Target, cytochrome c oxidase assembly factor 6: MGLLSSLGLSSPAPAPPKTTAPDRTTRAKCWESRDLFFTCLDNNQILDSIKDANLAGKKCGSQLKAFERDCASSWVEYFKKRRVQEHKKAQLLAQMEAEGGQQLTAISSEPVSK

Starting binder: DNSILLNFLKTVLEAISDFMKDGILSSKSYPEIKKLYEELQRMLKNGDPDPEKVIKIFDKFEDIIENPD

Computed backbone of the complex, before any changes:
Amino acid sequence: MGLLSSLGLSSPAPAPPKTTAPDRTTRAKCWESRDLFFTCLDNNQILDSIKDANLAGKKCGSQLKAFERDCASSWVEYFKKRRVQEHKKAQLLAQMEAEGGQQLTAISSEPVSK
Amino acid sequence: DNSILLNFLKTVLEAISDFMKDGILSSKSYPEIKKLYEELQRMLKNGDPDPEKVIKIFDKFEDIIENPD
Repeated sequence: MGLLSSLGLSSPAPAPPKTTAPDRTTRAKCWESRDLFFTCLDNNQILDSIKDANLAGKKCGSQLKAFERDCASSWVEYFKKRRVQEHKKAQLLAQMEAEGGQQLTAISSEPVSK
Repeated sequence: DNSILLNFLKTVLEAISDFMKDGILSSKSYPEIKKLYEELQRMLKNGDPDPEKVIKIFDKFEDIIENPD
């Protein structure tokens, strides 16, 4: 079922508490473990570790456990999603550049040929 | 072809919605995030999304989330 019926109920999300940024040491450790996990994903050609959780766990399980230990779970989820979103942003930017580059190419000249 | 744009817009919209529901945003950040969410919803509803604006909204969302102080 395409469940778009999660309709905009005015469900009362509680007012969010003040977020406290982790201190510098805690952030450094979380970001370090995140980067090691994402490097492992890169080495195994895994983009989306949420959709491919079984493969990510098999190939990068130890790095994933360190990431989950060193970061709050909300940050772990955020960074996993951000990785995919940054990839999609890069695809969009590449499309925009190609369209703008097509415009610039039409102004400057034809492709080089022999 | 705007399928890449619509895909990106929808994923950003979902990410922002999830953060609003999870209640981890500060009382200062929540109104800013809600404004970004509403702007994305308007773009999707109107069927005329501006890719530069969608990218700016995503970048601002990341900035707010990663710099909560």

All structures and binding outcomes here are predictions, with no affinity measurements behind them.

## Trial 1: Phe58Leu

Q: What does Phe58Leu do in the binder's third helix?

A: It is predicted to destabilize the complex greatly, so the starting binder remains the template. Phe58 lies against the target's Gln85, Glu86 and Lys89; with leucine, the binder cannot be placed reliably. The broad ring probably covers this surface better.

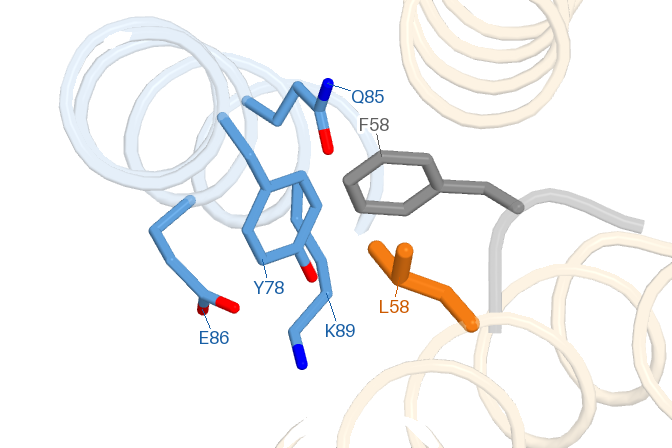
Phe58Leu beside target Gln85, Glu86 and Lys89, with the old side chain gray, the new orange and target residues blue. Dashes in these pictures mark polar contacts in a single prediction; a bond that most other predictions lack is treated as absent in the text.

## Trial 2: Glu66Arg

Q: What if Glu66Arg reverses a charge farther along that helix?

A: Strong destabilization is predicted. Glu66 touches target Tyr78 and Phe79, hydrogen-bonds to Tyr78 and forms a salt bridge with Arg82. Arginine yields no dependable binding arrangement, plausibly because attraction to Arg82 becomes repulsion.

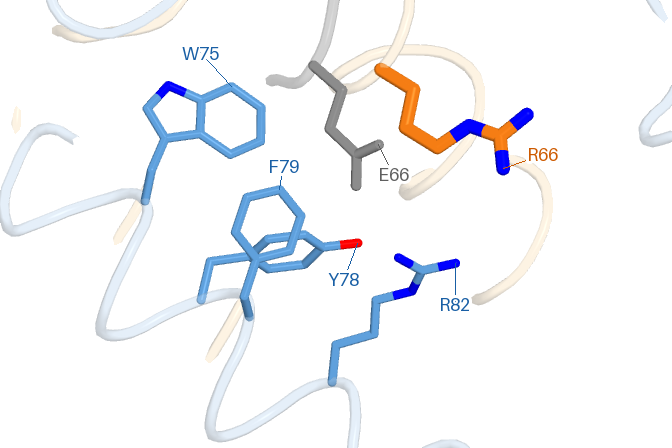
Glu66Arg with target Tyr78, Phe79 and Arg82.

## Trial 3: Glu66Met

Q: How does an uncharged replacement, Glu66Met, fare?

A: It too is predicted to destabilize the complex greatly. Methionine rests on target Trp31 and Phe79 but loses the bonds to Tyr78 and Arg82. Although binder Glu62 now pairs with Arg82, nonpolar contact apparently cannot replace glutamate's polar interactions.

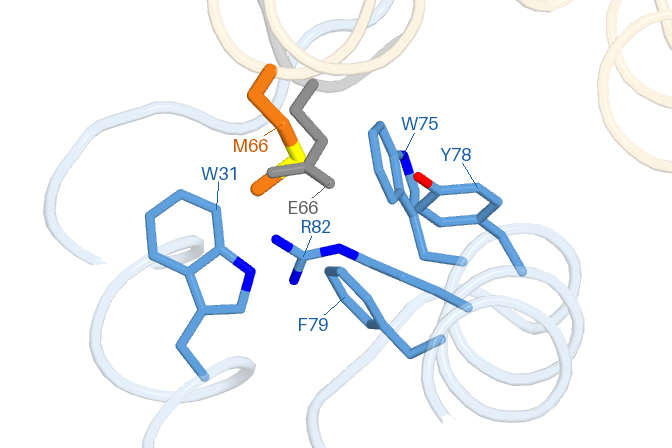
Glu66Met among target Trp31, Tyr78, Phe79 and Arg82.

## Trial 4: Gly23Arg

Q: What comes of Gly23Arg in a binder loop?

A: Predicted stability is about the same, and the template stays. Neither residue holds a lasting contact with the target, which may explain why so different a side chain is tolerated.

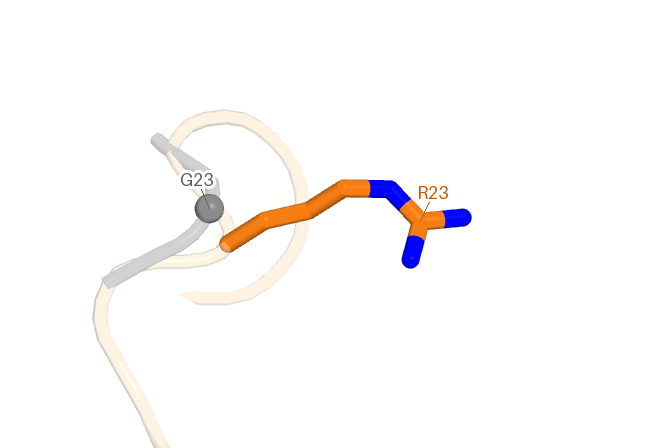
Gly23Arg, with the old binder overlaid on the new pose and no target residue near enough to draw.

## Trial 5: Pro51Tyr

Q: How does Pro51Tyr, early in the third helix, affect the complex?

A: The prediction is severe destabilization. Pro51 nestles against target Leu92 and Met96, whereas the tyrosine variant finds no trustworthy placement. A large aromatic ring may not fit where compact proline does.

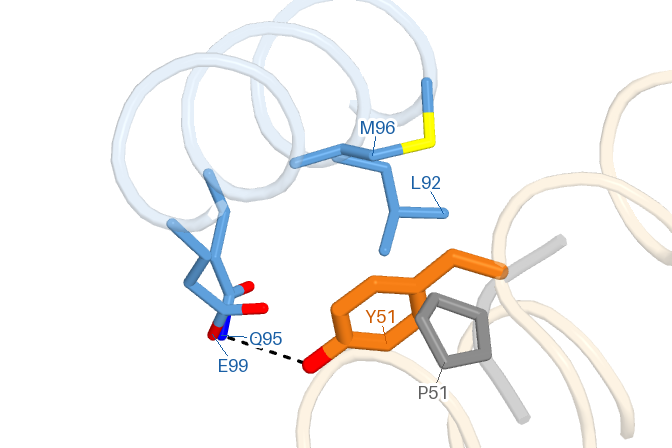
Pro51Tyr near target Leu92 and Met96.

## Trial 6: Glu62Ser

Q: What happens when Glu62Ser removes a charge from the third helix?

A: Predicted stability hardly moves, and the edit is not kept. Glu62 leans on target Arg82 but sits near the similarly charged Glu86. Serine only grazes Tyr78 and Arg82, so lost packing may cancel the relief from repulsion.

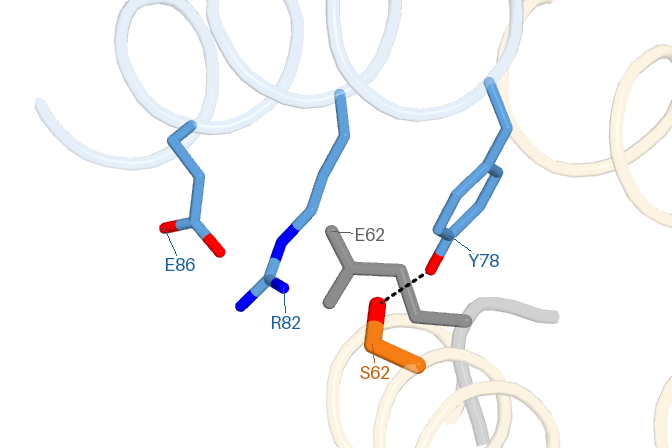
Glu62Ser with target Tyr78, Arg82 and Glu86.

## Trial 7: Glu62Thr

Q: And Glu62Thr at the same position?

A: It is predicted to stabilize the complex and enters the template. Threonine removes the charge near target Glu86 while staying against Arg82; its extra methyl group probably preserves packing that serine loses. Elsewhere, the hydrogen bond to target Lys88 passes from binder Asn7 to Thr11.

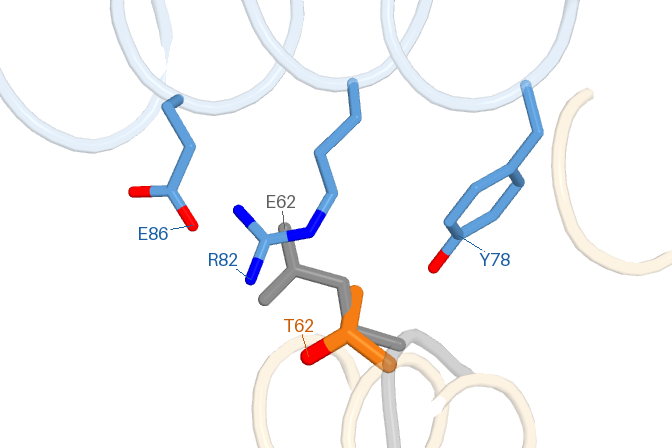
Glu62Thr with target Tyr78, Arg82 and Glu86.

## Trial 8: Asn7Ser

Q: What does Asn7Ser do in the first helix?

A: It leaves predicted stability essentially unchanged and is set aside. Asn7 only brushes target Lys88, while serine hydrogen-bonds to it. Binder Thr11 loses its own bond to that lysine, suggesting an even trade.

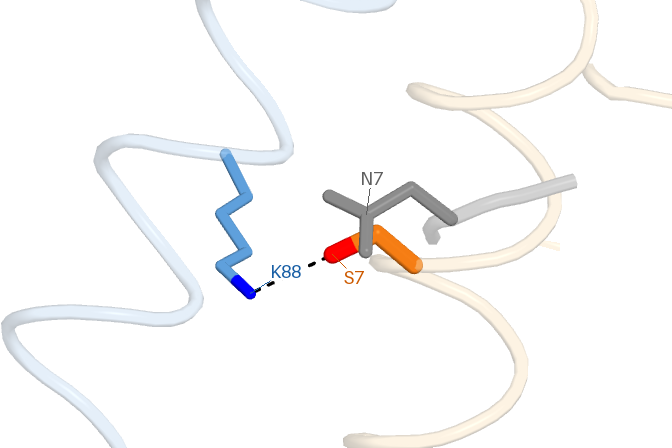
Asn7Ser beside target Lys88.

## Trial 9: Thr11Tyr

Q: One helical turn along, what follows from Thr11Tyr?

A: The complex is predicted to be much less stable. Tyrosine touches target Lys81 and Gln85 but gives up threonine's packing and hydrogen bond with Lys88. Binder Ile55 also loses target Met96, suggesting that the added bulk shifts the wider interface.

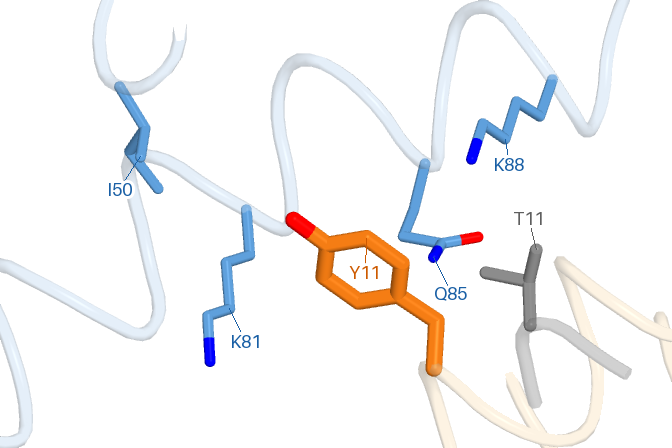
Thr11Tyr with target Lys81, Gln85 and Lys88.

## Trial 10: Ile4Tyr

Q: How does Ile4Tyr fare near the start of the first helix?

A: It is predicted to destabilize the complex. Both side chains lie against target Gln91, Leu92 and Gln95, and the binder even gains contacts elsewhere, so the contacts do not explain this result.

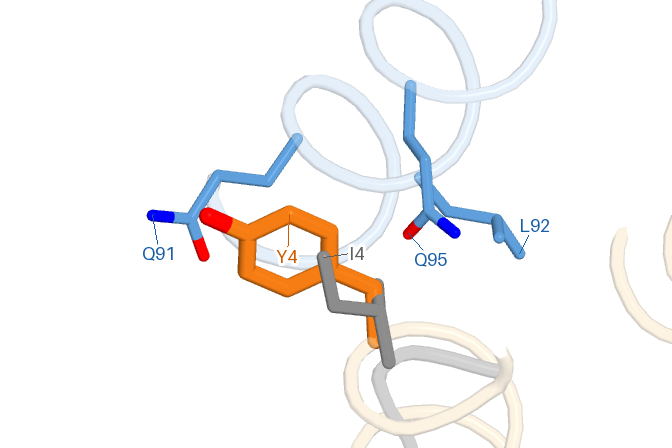
Ile4Tyr near target Gln91, Leu92 and Gln95, with the old binder overlaid on the new pose.

## Trial 11: Glu52Gln

Q: What if Glu52Gln swaps an acid for an amide in the third helix?

A: No appreciable change in stability is predicted, so the template stands. Glutamine settles against target Met96, which glutamate scarcely reaches, but this added contact seems to count for little.

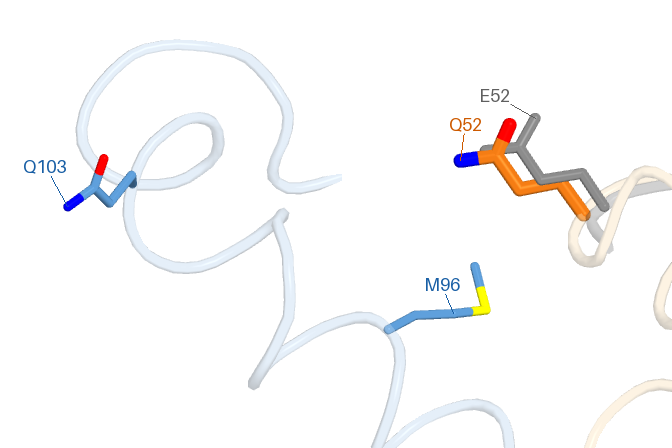
Glu52Gln with target Met96 and Gln103.

## Trial 12: Ile24Leu

Q: What is the effect of Ile24Leu in a binder loop?

A: It is predicted to stabilize the complex and joins Glu62Thr in the template. Isoleucine skims target Lys18 and Thr19, whereas leucine rests on Ser74. Branching farther from the backbone may suit that surface. First-helix contacts also shift, but similar shifts accompany Glu52Gln without benefit.

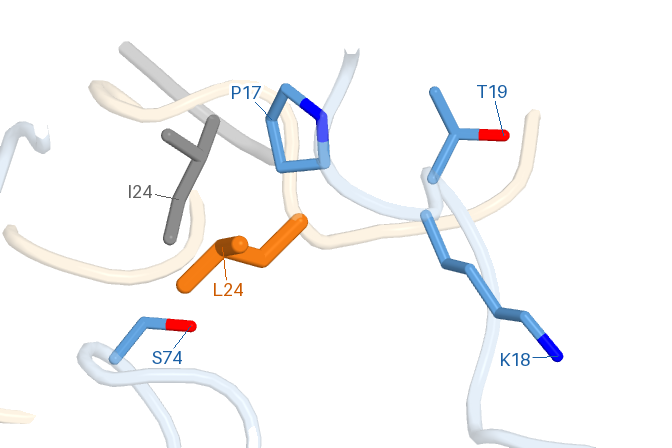
Ile24Leu with target Lys18, Thr19 and Ser74.

## Trial 13: Ile4Tyr

Q: What does Ile4Tyr do on this updated template?

A: Destabilization is again predicted. Tyrosine keeps target Gln91 but exchanges Leu92 for Gln95. Losing Leu92 cannot be the whole reason, since the earlier tyrosine variant retains it; the ring may simply fit less well.

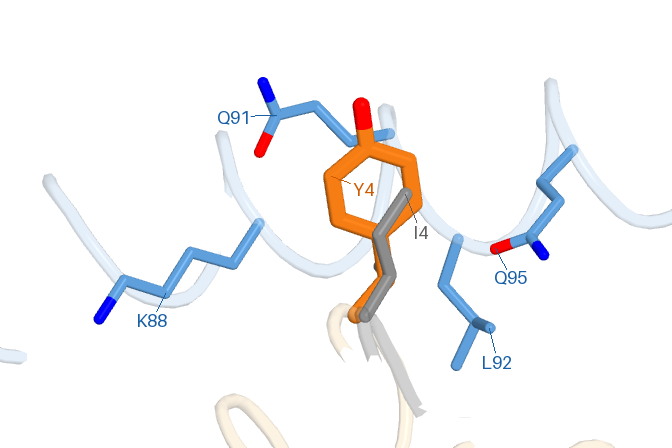
Ile4Tyr beside target Gln91, Leu92 and Gln95.

## Trial 14: Ile4Leu

Q: How does Ile4Leu compare?

A: Predicted stability holds level, and the template keeps isoleucine. Leucine meets the same target residues, Gln91 and Leu92, suggesting that either aliphatic shape serves. Binder Asp18 loses its salt bridge to target Lys81 without evident cost.

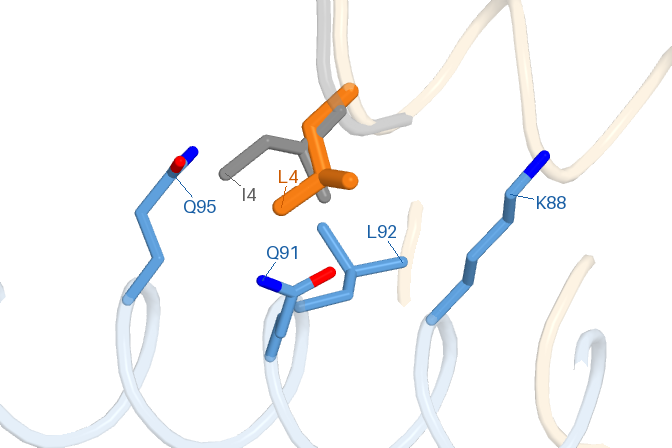
Ile4Leu beside target Gln91 and Leu92.

## Trial 15: Ser26Thr

Q: What happens when Ser26Thr adds a methyl group in a binder loop?

A: The edit is predicted to be neutral and is not adopted. Serine has only glancing contact with target Thr19, as threonine does with Pro17, so the position appears peripheral.

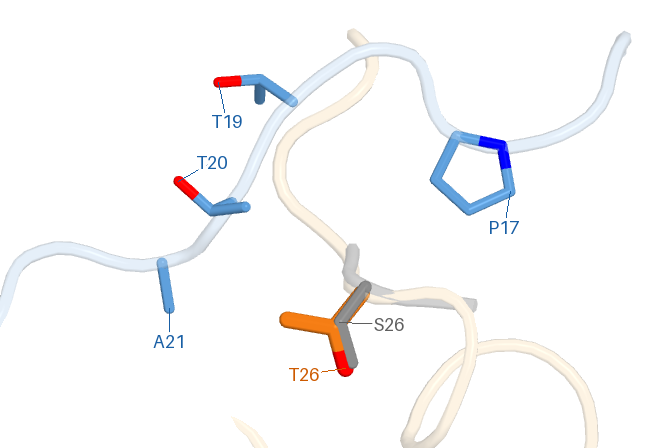
Ser26Thr near target Pro17 and Thr19, with the old binder overlaid on the new pose.

## Trial 16: Ile55Val

Q: And when Ile55Val removes a methyl group in the third helix?

A: The complex is predicted to be about as stable, and isoleucine stays. Valine retains target Lys89 and Leu93 but loses Leu92 and Met96. Binder Asp69 gains a salt bridge to target Arg24, though that also appears with Ser26Thr, so compensation is uncertain.

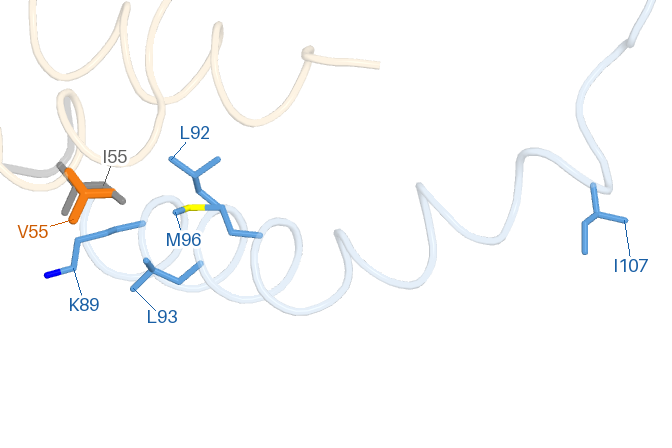
Ile55Val among target Lys89, Leu92, Leu93 and Met96.

## Trial 17: Glu66Lys

Q: What does Glu66Lys do near the end of the third helix?

A: It is predicted to destabilize the complex sharply. Glutamate engages target Trp31, Tyr78, Phe79 and Arg82, while lysine maintains no contact. As with arginine and methionine, losing the carboxylate is the likely cause.

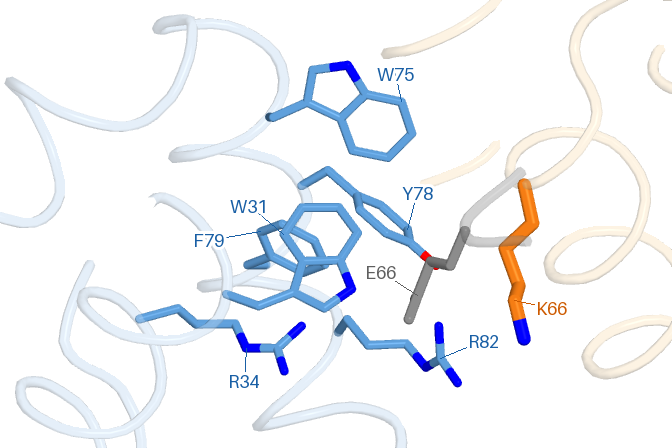
Glu66Lys with target Trp31, Tyr78, Phe79 and Arg82.

## What the target wants

The best design carries Ile24Leu and Glu62Thr and is predicted to form a far more stable complex than the starting binder.

Final binder: DNSILLNFLKTVLEAISDFMKDGLLSSKSYPEIKKLYEELQRMLKNGDPDPEKVIKIFDKFTDIIENPD

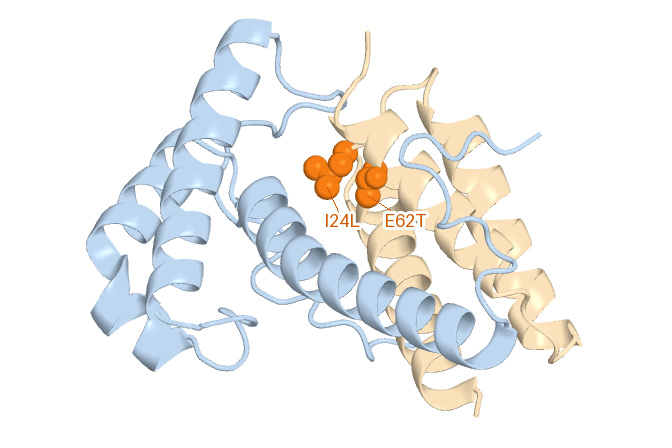
The final complex, with the target pale blue, the binder pale orange and the Ile24Leu and Glu62Thr side chains as orange spheres.

On the binder's third helix, the predictions favor glutamate at 66 to engage target Tyr78 and Arg82, phenylalanine at 58 across Gln85, Glu86 and Lys89, and compact proline at 51 against Leu92 and Met96. At binder position 62 they favor threonine, which touches target Arg82 without bringing negative charge near Glu86. Position 55 accepts isoleucine or valine.

Elsewhere on the binder, they favor isoleucine or leucine at 4 beside target Leu92, small polar threonine at 11 beside Gln85, and leucine at 24 against Ser74. Binder Phe8, Phe19, Phe61 and Ile65 also line the modelled interface, but no trial tests them.

The predictions argue against tyrosine at binder positions 4, 11 and 51, shrinking Phe58 to leucine, and replacing Glu66 with a positive or nonpolar side chain.